The target was a bacterial TIGR00300 family protein.

Target sequence: MVGHQGVRVVPAQRATSGTDVFQLLNTNISAERPKGVLIREIARELEEARKSSGKILIVAGASVVHTGAAEYLVEMINGGYVDLIISGNALAVYDIENALFGTALGLNLERDGLSESGHENHLRAINVVRAAGGIARAVEAGTLTRGIMHACVKQKVDLLLTGSIRDDGPLPEVVTDSMEAQRLIREKIEDVRLALLMGTMFHSIAVANLLPGNVKTLAVDINPAVVAKLTDQQTFRALGLVTDIEPFMRELTECLKTLRKDAKISR

Starting binder, a nanobody (VHH) numbered sequentially along its chain: EVQLVESGGGQVETGGSLRLSCQASGSIFGIEFMAWFRQRPGKEREFVATIDYSSNSTTYGSSVKGRFTISRDNAKSTVYLQMNSLKPEDTAVYYCYAVTDEDGSWGQGTQVTVSS

Backbone model:
Amino acid sequence: MVGHQGVRVVPAQRATSGTDVFQLLNTNISAERPKGVLIREIARELEEARKSSGKILIVAGASVVHTGAAEYLVEMINGGYVDLIISGNALAVYDIENALFGTALGLNLERDGLSESGHENHLRAINVVRAAGGIARAVEAGTLTRGIMHACVKQKVDLLLTGSIRDDGPLPEVVTDSMEAQRLIREKIEDVRLALLMGTMFHSIAVANLLPGNVKTLAVDINPAVVAKLTDQQTFRALGLVTDIEPFMRELTECLKTLRKDAKISR
Amino acid sequence: EVQLVESGGGQVETGGSLRLSCQASGSIFGIEFMAWFRQRPGKEREFVATIDYSSNSTTYGSSVKGRFTISRDNAKSTVYLQMNSLKPEDTAVYYCYAVTDEDGSWGQGTQVTVSS
């Protein structure tokens, strides 16, 4: 029931069949197009970008884990649709907590009821990674065996974790100095052709302010005011989609599977 | 980190009214938007209303515009959802959501049931 609020697209640019769904000219959130059509077009853009020399960037918020969409992002990573992830401590810790203990901030994502020490698993996840000497070392040691962070290490996806001064005890990989974080973002986004900004305003704004105007950018958030703010900050190639993250990711990955099956059949 | 606690849910007859409250605590000075979402039985979570803390501008979902009003009381760090002219299709779990300069935070939700 999450409403598809739509996206306003400049008609002249859309007249070129199947080539560019990403347009920004006074982008507004609207209900002019069915969500499923837009997601299929985004899937085609992802497949095209995967085959090309440019990078696909995902900026992901903790909502990816909290909504139960982590498995779909893992599927995209394993499928070669992700070259760079920029995120923060919250996404990483919740992902690792879920991988180790089946909770996110103490909530049982797979079982009934709340854990008695709900906040404890969050802190335990941090301590496990610190004891291992980092996320990559936790994966190498066999301590961390699933999830987004695990998939990034296994598939050698470039990962930048940045924090804010409000984070208590971030993971060792988190870049806490804002000037260094900005420098690293600039360095890592140099060859990005397609960016998905999902479920985080803070990291999405930081990245969007630095992306070149020709980068195809999709902003996805359940709150239409957040989508509007991101697309107002972004350049002329931004597209906004108002939807909950889990159904978006689920439908997107199904579209990607269908594209892969159709390519195999027609060979 | 921001913690959100919703209250004010319950049962009400069609045409009735309820006021939901969401009290924020913790790192509240970083809040940029407060919002209400709902999840109806068997449906995806949907947007209800949001208030922009910088401008006090409000935005509403089409199904509730004209019937629901979002407002804030800064002294109490509380956001309200006034729900009037309630219909059975408004039956849902209502969630408070805070957008901050770091990440977003969800409340645990409060049940609203509208009987015919």

All structures and binding effects described here were predicted by computation, and none was measured.

In trial 1, carrying G104V in CDR3, the binder formed an interaction with the target that was predicted to be stronger than that of the starting design. Gly104 had made no persistent contact, whereas Val104 lightly touched target Ser63, His66 and Gly199, and binder Tyr97 came to rest against target Ile222. Valine may have added a little buried surface or restricted a backbone that glycine had left flexible. This design became the incumbent.

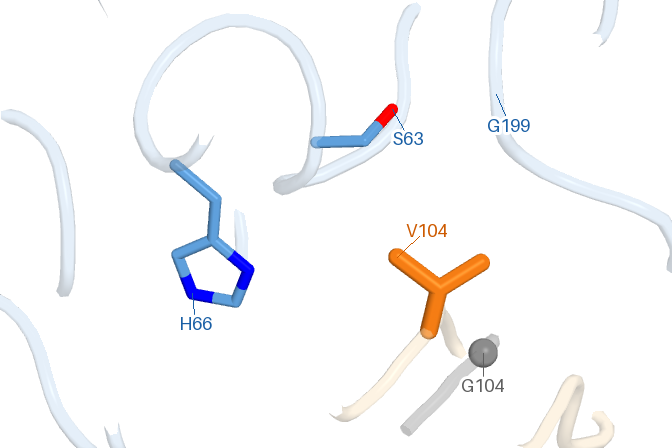
G104V near target Ser63, His66 and Gly199, with the old side chain in gray, the new one in orange and target residues in blue. Here and below, any dashes link polar atoms that lie close in one sampled model; a bond that most other predictions lack is treated as absent in the text.

In trial 2, D101Q in CDR3 probably made no appreciable difference to predicted binding. Asp101 had formed a salt bridge with target Arg166. In a shifted pose, the neutral Gln101 instead lay against target Phe202 and shared a main-chain hydrogen bond with it, while binder Glu102 no longer sat close to the like charge of target Asp167. These gains may have offset the lost salt bridge. The incumbent was retained.

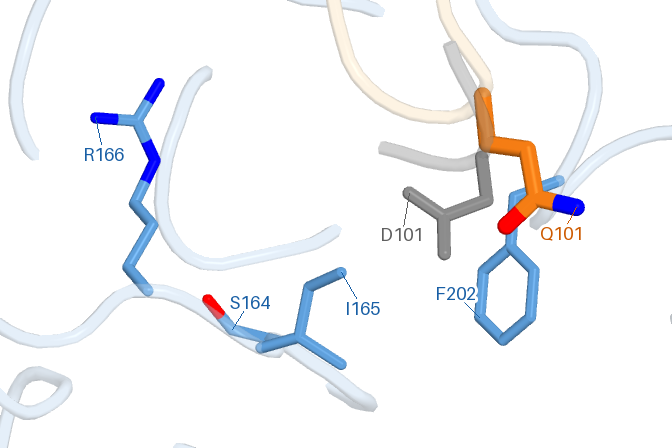
D101Q with target Ser164, Ile165, Arg166 and Phe202.

In trial 3, the predicted outcome of E102Y, also in CDR3, was a loss in target engagement. Glu102 had hydrogen-bonded to target Ser164, whereas Tyr102 only rested against it. The replacement removed the like-charge pairing with target Asp167, but the hydrogen bond was apparently worth more than that relief, or the ring was too bulky for the site. Glu102 was kept.

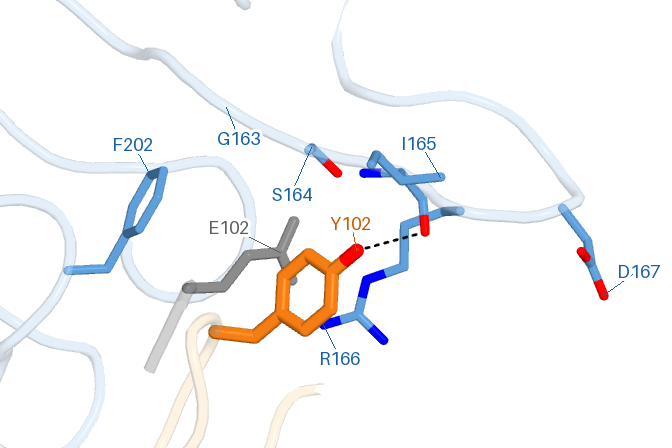
E102Y beside the target stretch from Gly163 to Asp167 and Phe202.

In trial 4, with F29S in CDR1 and D52R in CDR2, the modelled association with the target seemed to deteriorate sharply. Phe29 had only grazed target Arg166, while Asp52 had formed a salt bridge with target Lys229. The variant could not be placed reliably, so its contacts were unknown. An arginine facing a lysine would turn attraction into repulsion, a plausible cause, although the trial did not separate this from the removal of Phe29. Both replacements were discarded.

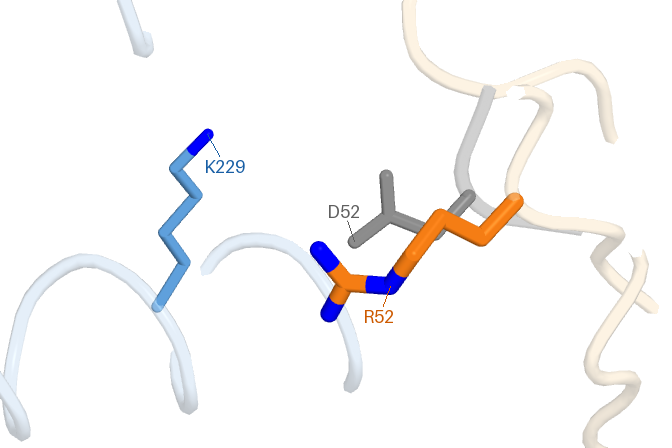
D52R with target Lys229.

In trial 5, according to the structural model, D103Q in CDR3 greatly decreased binding. Asp103 had hydrogen-bonded to the main chain of target Ala62. The variant adopted a different pose, in which Gln103 made only a glancing contact with target Arg166. A short carboxylate is a good acceptor for main-chain NH groups, and the longer, neutral glutamine may have been unable to anchor the loop in the same way. The incumbent was unchanged.

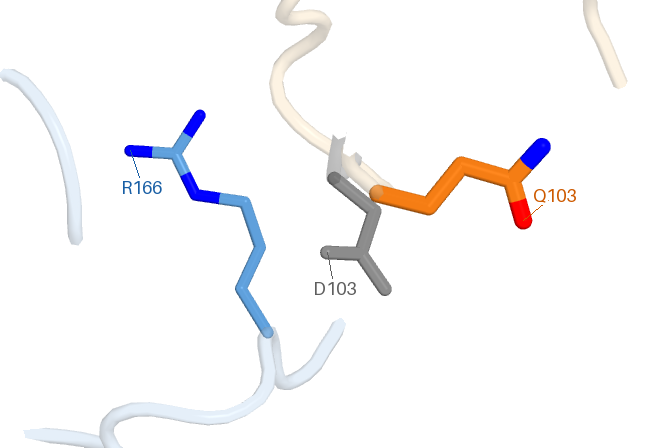
D103Q with target Arg166, the old binder superimposed on the new pose.

Trial 6 examined E32W and F33M together in CDR1, and the prediction was enhanced binding. Glu32 had scarcely reached target Met201, whereas Trp32 lay against both Met201 and Phe202, nonpolar residues better suited to an indole ring than to a carboxylate. Met33 preserved the contacts of Phe33 with target Met201, Ala225 and Val226, though not with Lys229, and binder Tyr97 lost its close fit with target Ile222. Greater hydrophobic burial was a likely explanation, but neither replacement could be credited alone. Both were carried forward in the new incumbent.

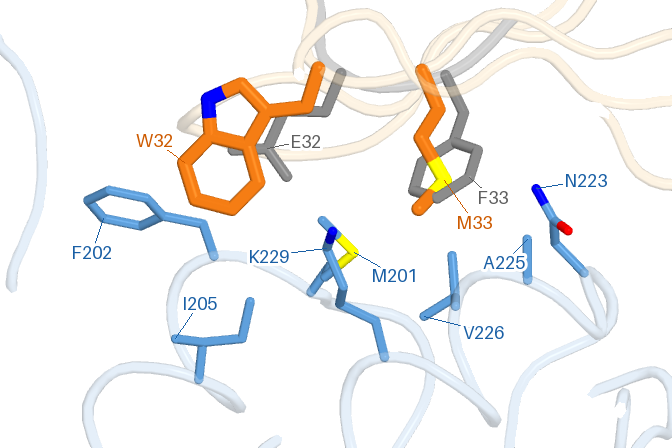
E32W and F33M with target residues including Met201, Phe202, Ala225, Val226 and Lys229.

In trial 7, carrying T50E in CDR2 and T100V in CDR3, the binder formed a weaker predicted interaction than the incumbent did. Thr50 had rested against target Ala225, but Glu50 only brushed Ala225 and Asn223. Val100 lost the faint contact of Thr100 with target Phe202. As the pose shifted, binder Met33 left target Met201 and Ala225, and the salt bridge from binder Asp52 to target Lys229 broke. New contacts, from binder Glu44 to target Lys35 and from binder Glu102 to target Phe202 and His203, apparently did not compensate. A long, charged side chain at position 50 may have fitted poorly, though its effect was not isolated. Neither replacement was kept.

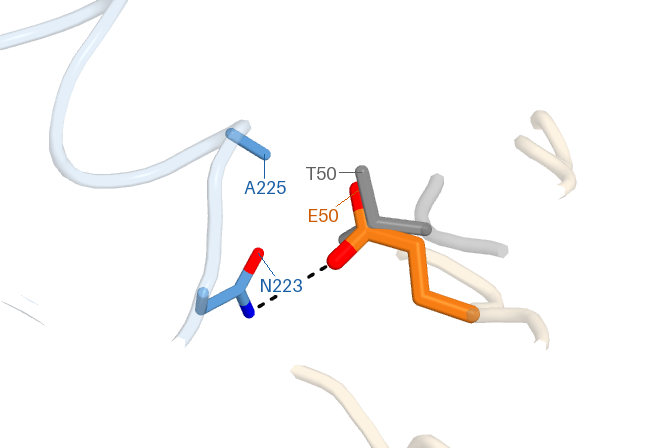
T50E with target Asn223 and Ala225.

In trial 8, D52N in CDR2 probably impaired predicted binding severely. The variant gave no dependable model of the complex, so the contacts of Asn52 could not be described. Asparagine is close to aspartate in size and shape but lacks the charge needed for the salt bridge with target Lys229. The result therefore suggested that the negative charge itself mattered, and Asp52 was retained.

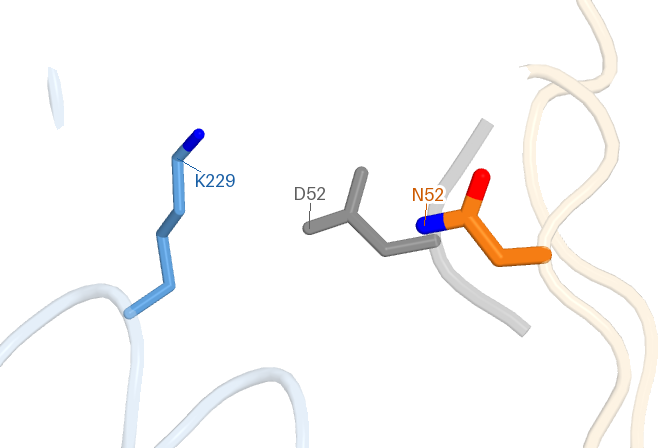
D52N with target Lys229.

In trial 9, the computed outcome of D101E in CDR3 was essentially no change in target engagement. Glu101 lay against target Phe202, as Asp101 did in this incumbent, so the position appeared to tolerate an extra methylene group. Binder Asp103 lost its hydrogen bond and other contact with target Ala62, and the contacts did not explain why this carried no evident cost. The replacement was not adopted.

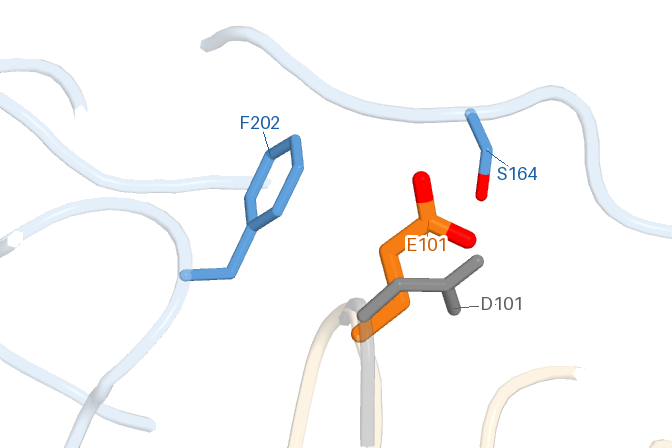
D101E with target Ser164 and Phe202.

In trial 10, with Y97H at the base of CDR3, the modelled association seemed to improve greatly. Tyr97 had been in marginal contact with target Asp221, Ile222 and Asn223, and His97 retained only a slight contact with Asn223. These contacts did not account for so large an effect. One possibility was that the smaller ring let the binder settle more comfortably against this target segment. The variant became the incumbent, now combining G104V, E32W, F33M and Y97H.

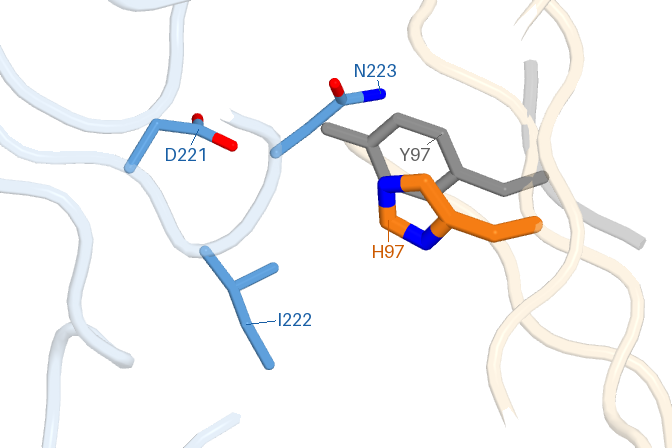
Y97H with target Asp221, Ile222 and Asn223.

In trial 11, according to the structural model, T100M in CDR3 left binding about the same. Thr100 and Met100 each only skimmed target Met201. The longer, nonpolar side chain found no additional partner, which suggested that it lay largely outside the interface. The incumbent was retained.

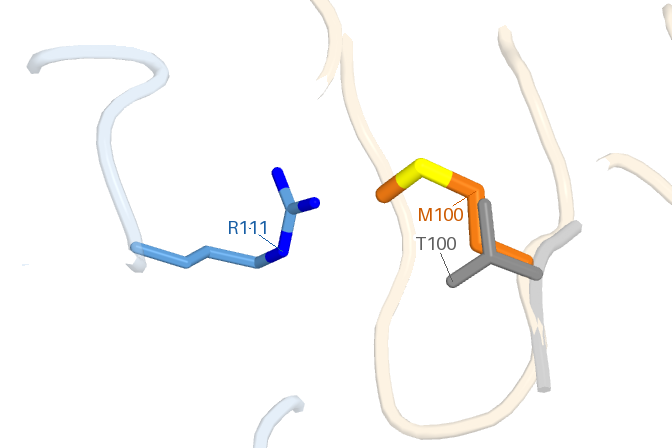
T100M with target Arg111.

Trial 12 examined D52P in CDR2, and the prediction was greatly reduced binding. Pro52 made no lasting contact in place of the salt bridge with target Lys229. Contacts of the incumbent also disappeared between binder Met33 and target Lys229, binder Asp101 and target Phe202, and binder Asp103 and target Ala62. Proline may have distorted the loop, but the feature it shared with arginine and asparagine was the absence of a negative charge, the simplest explanation for all three results. The replacement was discarded.

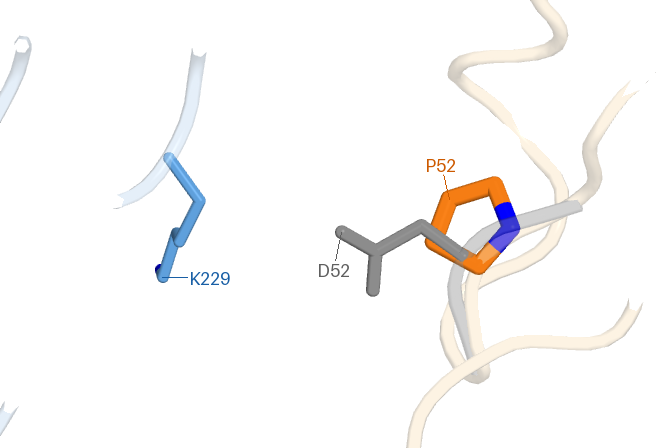
D52P with target Lys229.

In trial 13, carrying T100L in CDR3, the binder formed a predicted interaction that roughly matched that of the incumbent. Leu100, like threonine and methionine at this position, had only a marginal contact with target Met201. Added hydrophobicity presumably offered little where it could not be buried against the target. Thr100 stayed in place.

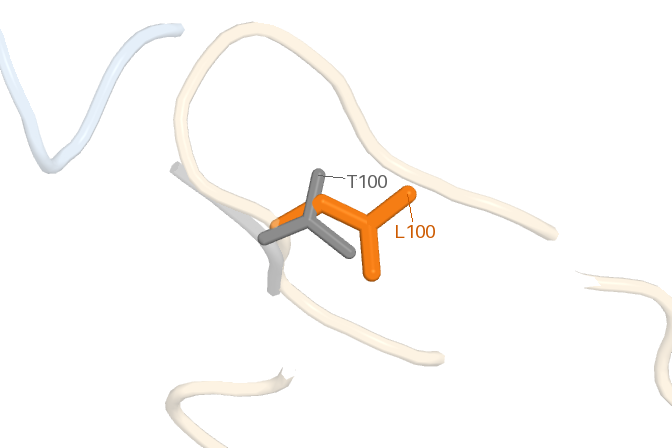
T100L, with no target residue close enough to be drawn.

In trial 14, S54T in CDR2 together with D101T in CDR3 probably impaired predicted binding. Thr54 kept the hydrogen bond that Ser54 had made to target Lys229. In this incumbent, the main chain of Asp101 hydrogen-bonded to target Thr200 and to the main chain of Met201 and Phe202. Thr101 still lay against Phe202 but lost these bonds, and a new contact between binder Arg45 and target Ile222 apparently did not offset them. The β-branched threonine may have altered the loop conformation, although the two replacements were not tested separately. Neither was kept.

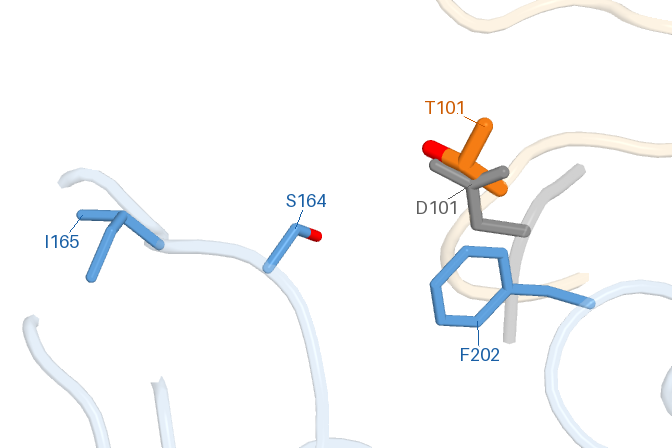
D101T with target Ser164, Ile165 and Phe202.

In trial 15, the predicted outcome of D101Y in CDR3 was a loss in target engagement. Tyr101 preserved the contact and main-chain hydrogen bond with target Phe202, but not the bonds to Thr200 and Met201. Glutamine and glutamate had been tolerated here in earlier incumbents, so charge alone was an unlikely explanation. The bulky ring may instead have displaced the main chain from its partners. Asp101 was retained.

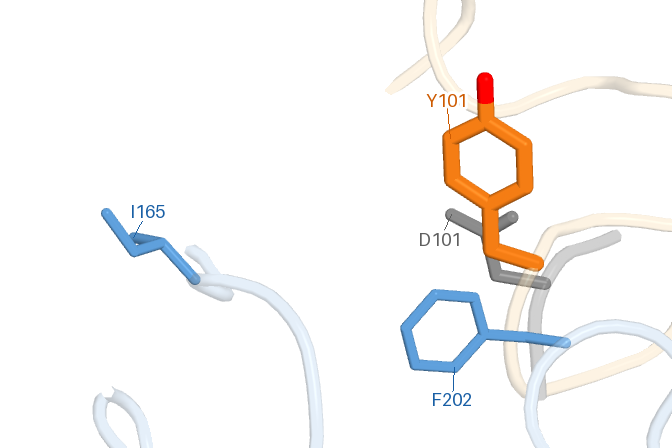
D101Y with target Ile165 and Phe202.

In trial 16, with T50H in CDR2, the modelled association seemed to deteriorate. Thr50 had hydrogen-bonded to target Asn223 while resting against Ala225, and His50 kept only the Ala225 contact. Binder Arg45 again gained a contact with target Ile222, without evident benefit. Together with the glutamate variant, this suggested that a compact side chain suited the site better than a larger one. The replacement was not adopted.

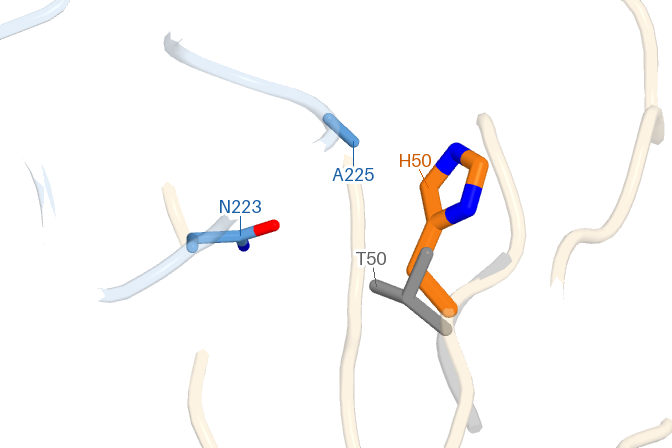
T50H with target Asn223 and Ala225.

The best design overall was the incumbent established in trial 10, carrying E32W, F33M, Y97H and G104V. It had a confidently modelled interface and was predicted to bind far better than the starting design.

Final sequence: EVQLVESGGGQVETGGSLRLSCQASGSIFGIWMMAWFRQRPGKEREFVATIDYSSNSTTYGSSVKGRFTISRDNAKSTVYLQMNSLKPEDTAVYYCHAVTDEDVSWGQGTQVTVSS

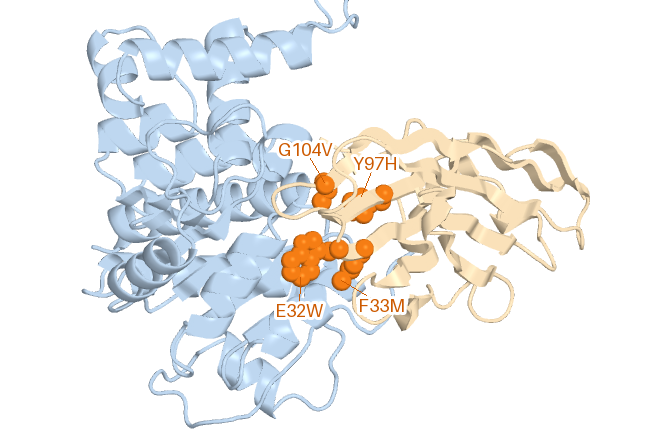
The final complex, with the target in pale blue, the binder in pale orange and side chains that differ from the starting design as orange spheres.

Overall, the predictions favored nonpolar cover for target Met201, Ile205, Ala225 and Val226, supplied by binder Trp32, Met33 and Val99, with framework Phe37 and Phe47 lying against the target segment from Ile222 to Pro224. Target Lys229 called for a negative charge at binder position 52, accompanied by a hydroxyl at 54, and target Asn223 for a small hydrogen-bonding residue at 50. In CDR3, the models favored histidine over tyrosine at 97, valine over glycine at 104, and a residue at 101, such as aspartate, that let the main chain bond to the target from Thr200 to Phe202. They also favored acidic residues at 102 and 103: in the final model, Glu102 hydrogen-bonded to the main chain of target Ala62, Asn89 and Ala90, and Asp103 to the main chain of Ser63 and to His66. Larger nonpolar residues at 100 offered no predicted gain. The changes to avoid, on these predictions, were removal of the charge at 52, glutamine at 103, tyrosine at 101 or 102, and a larger side chain at 50.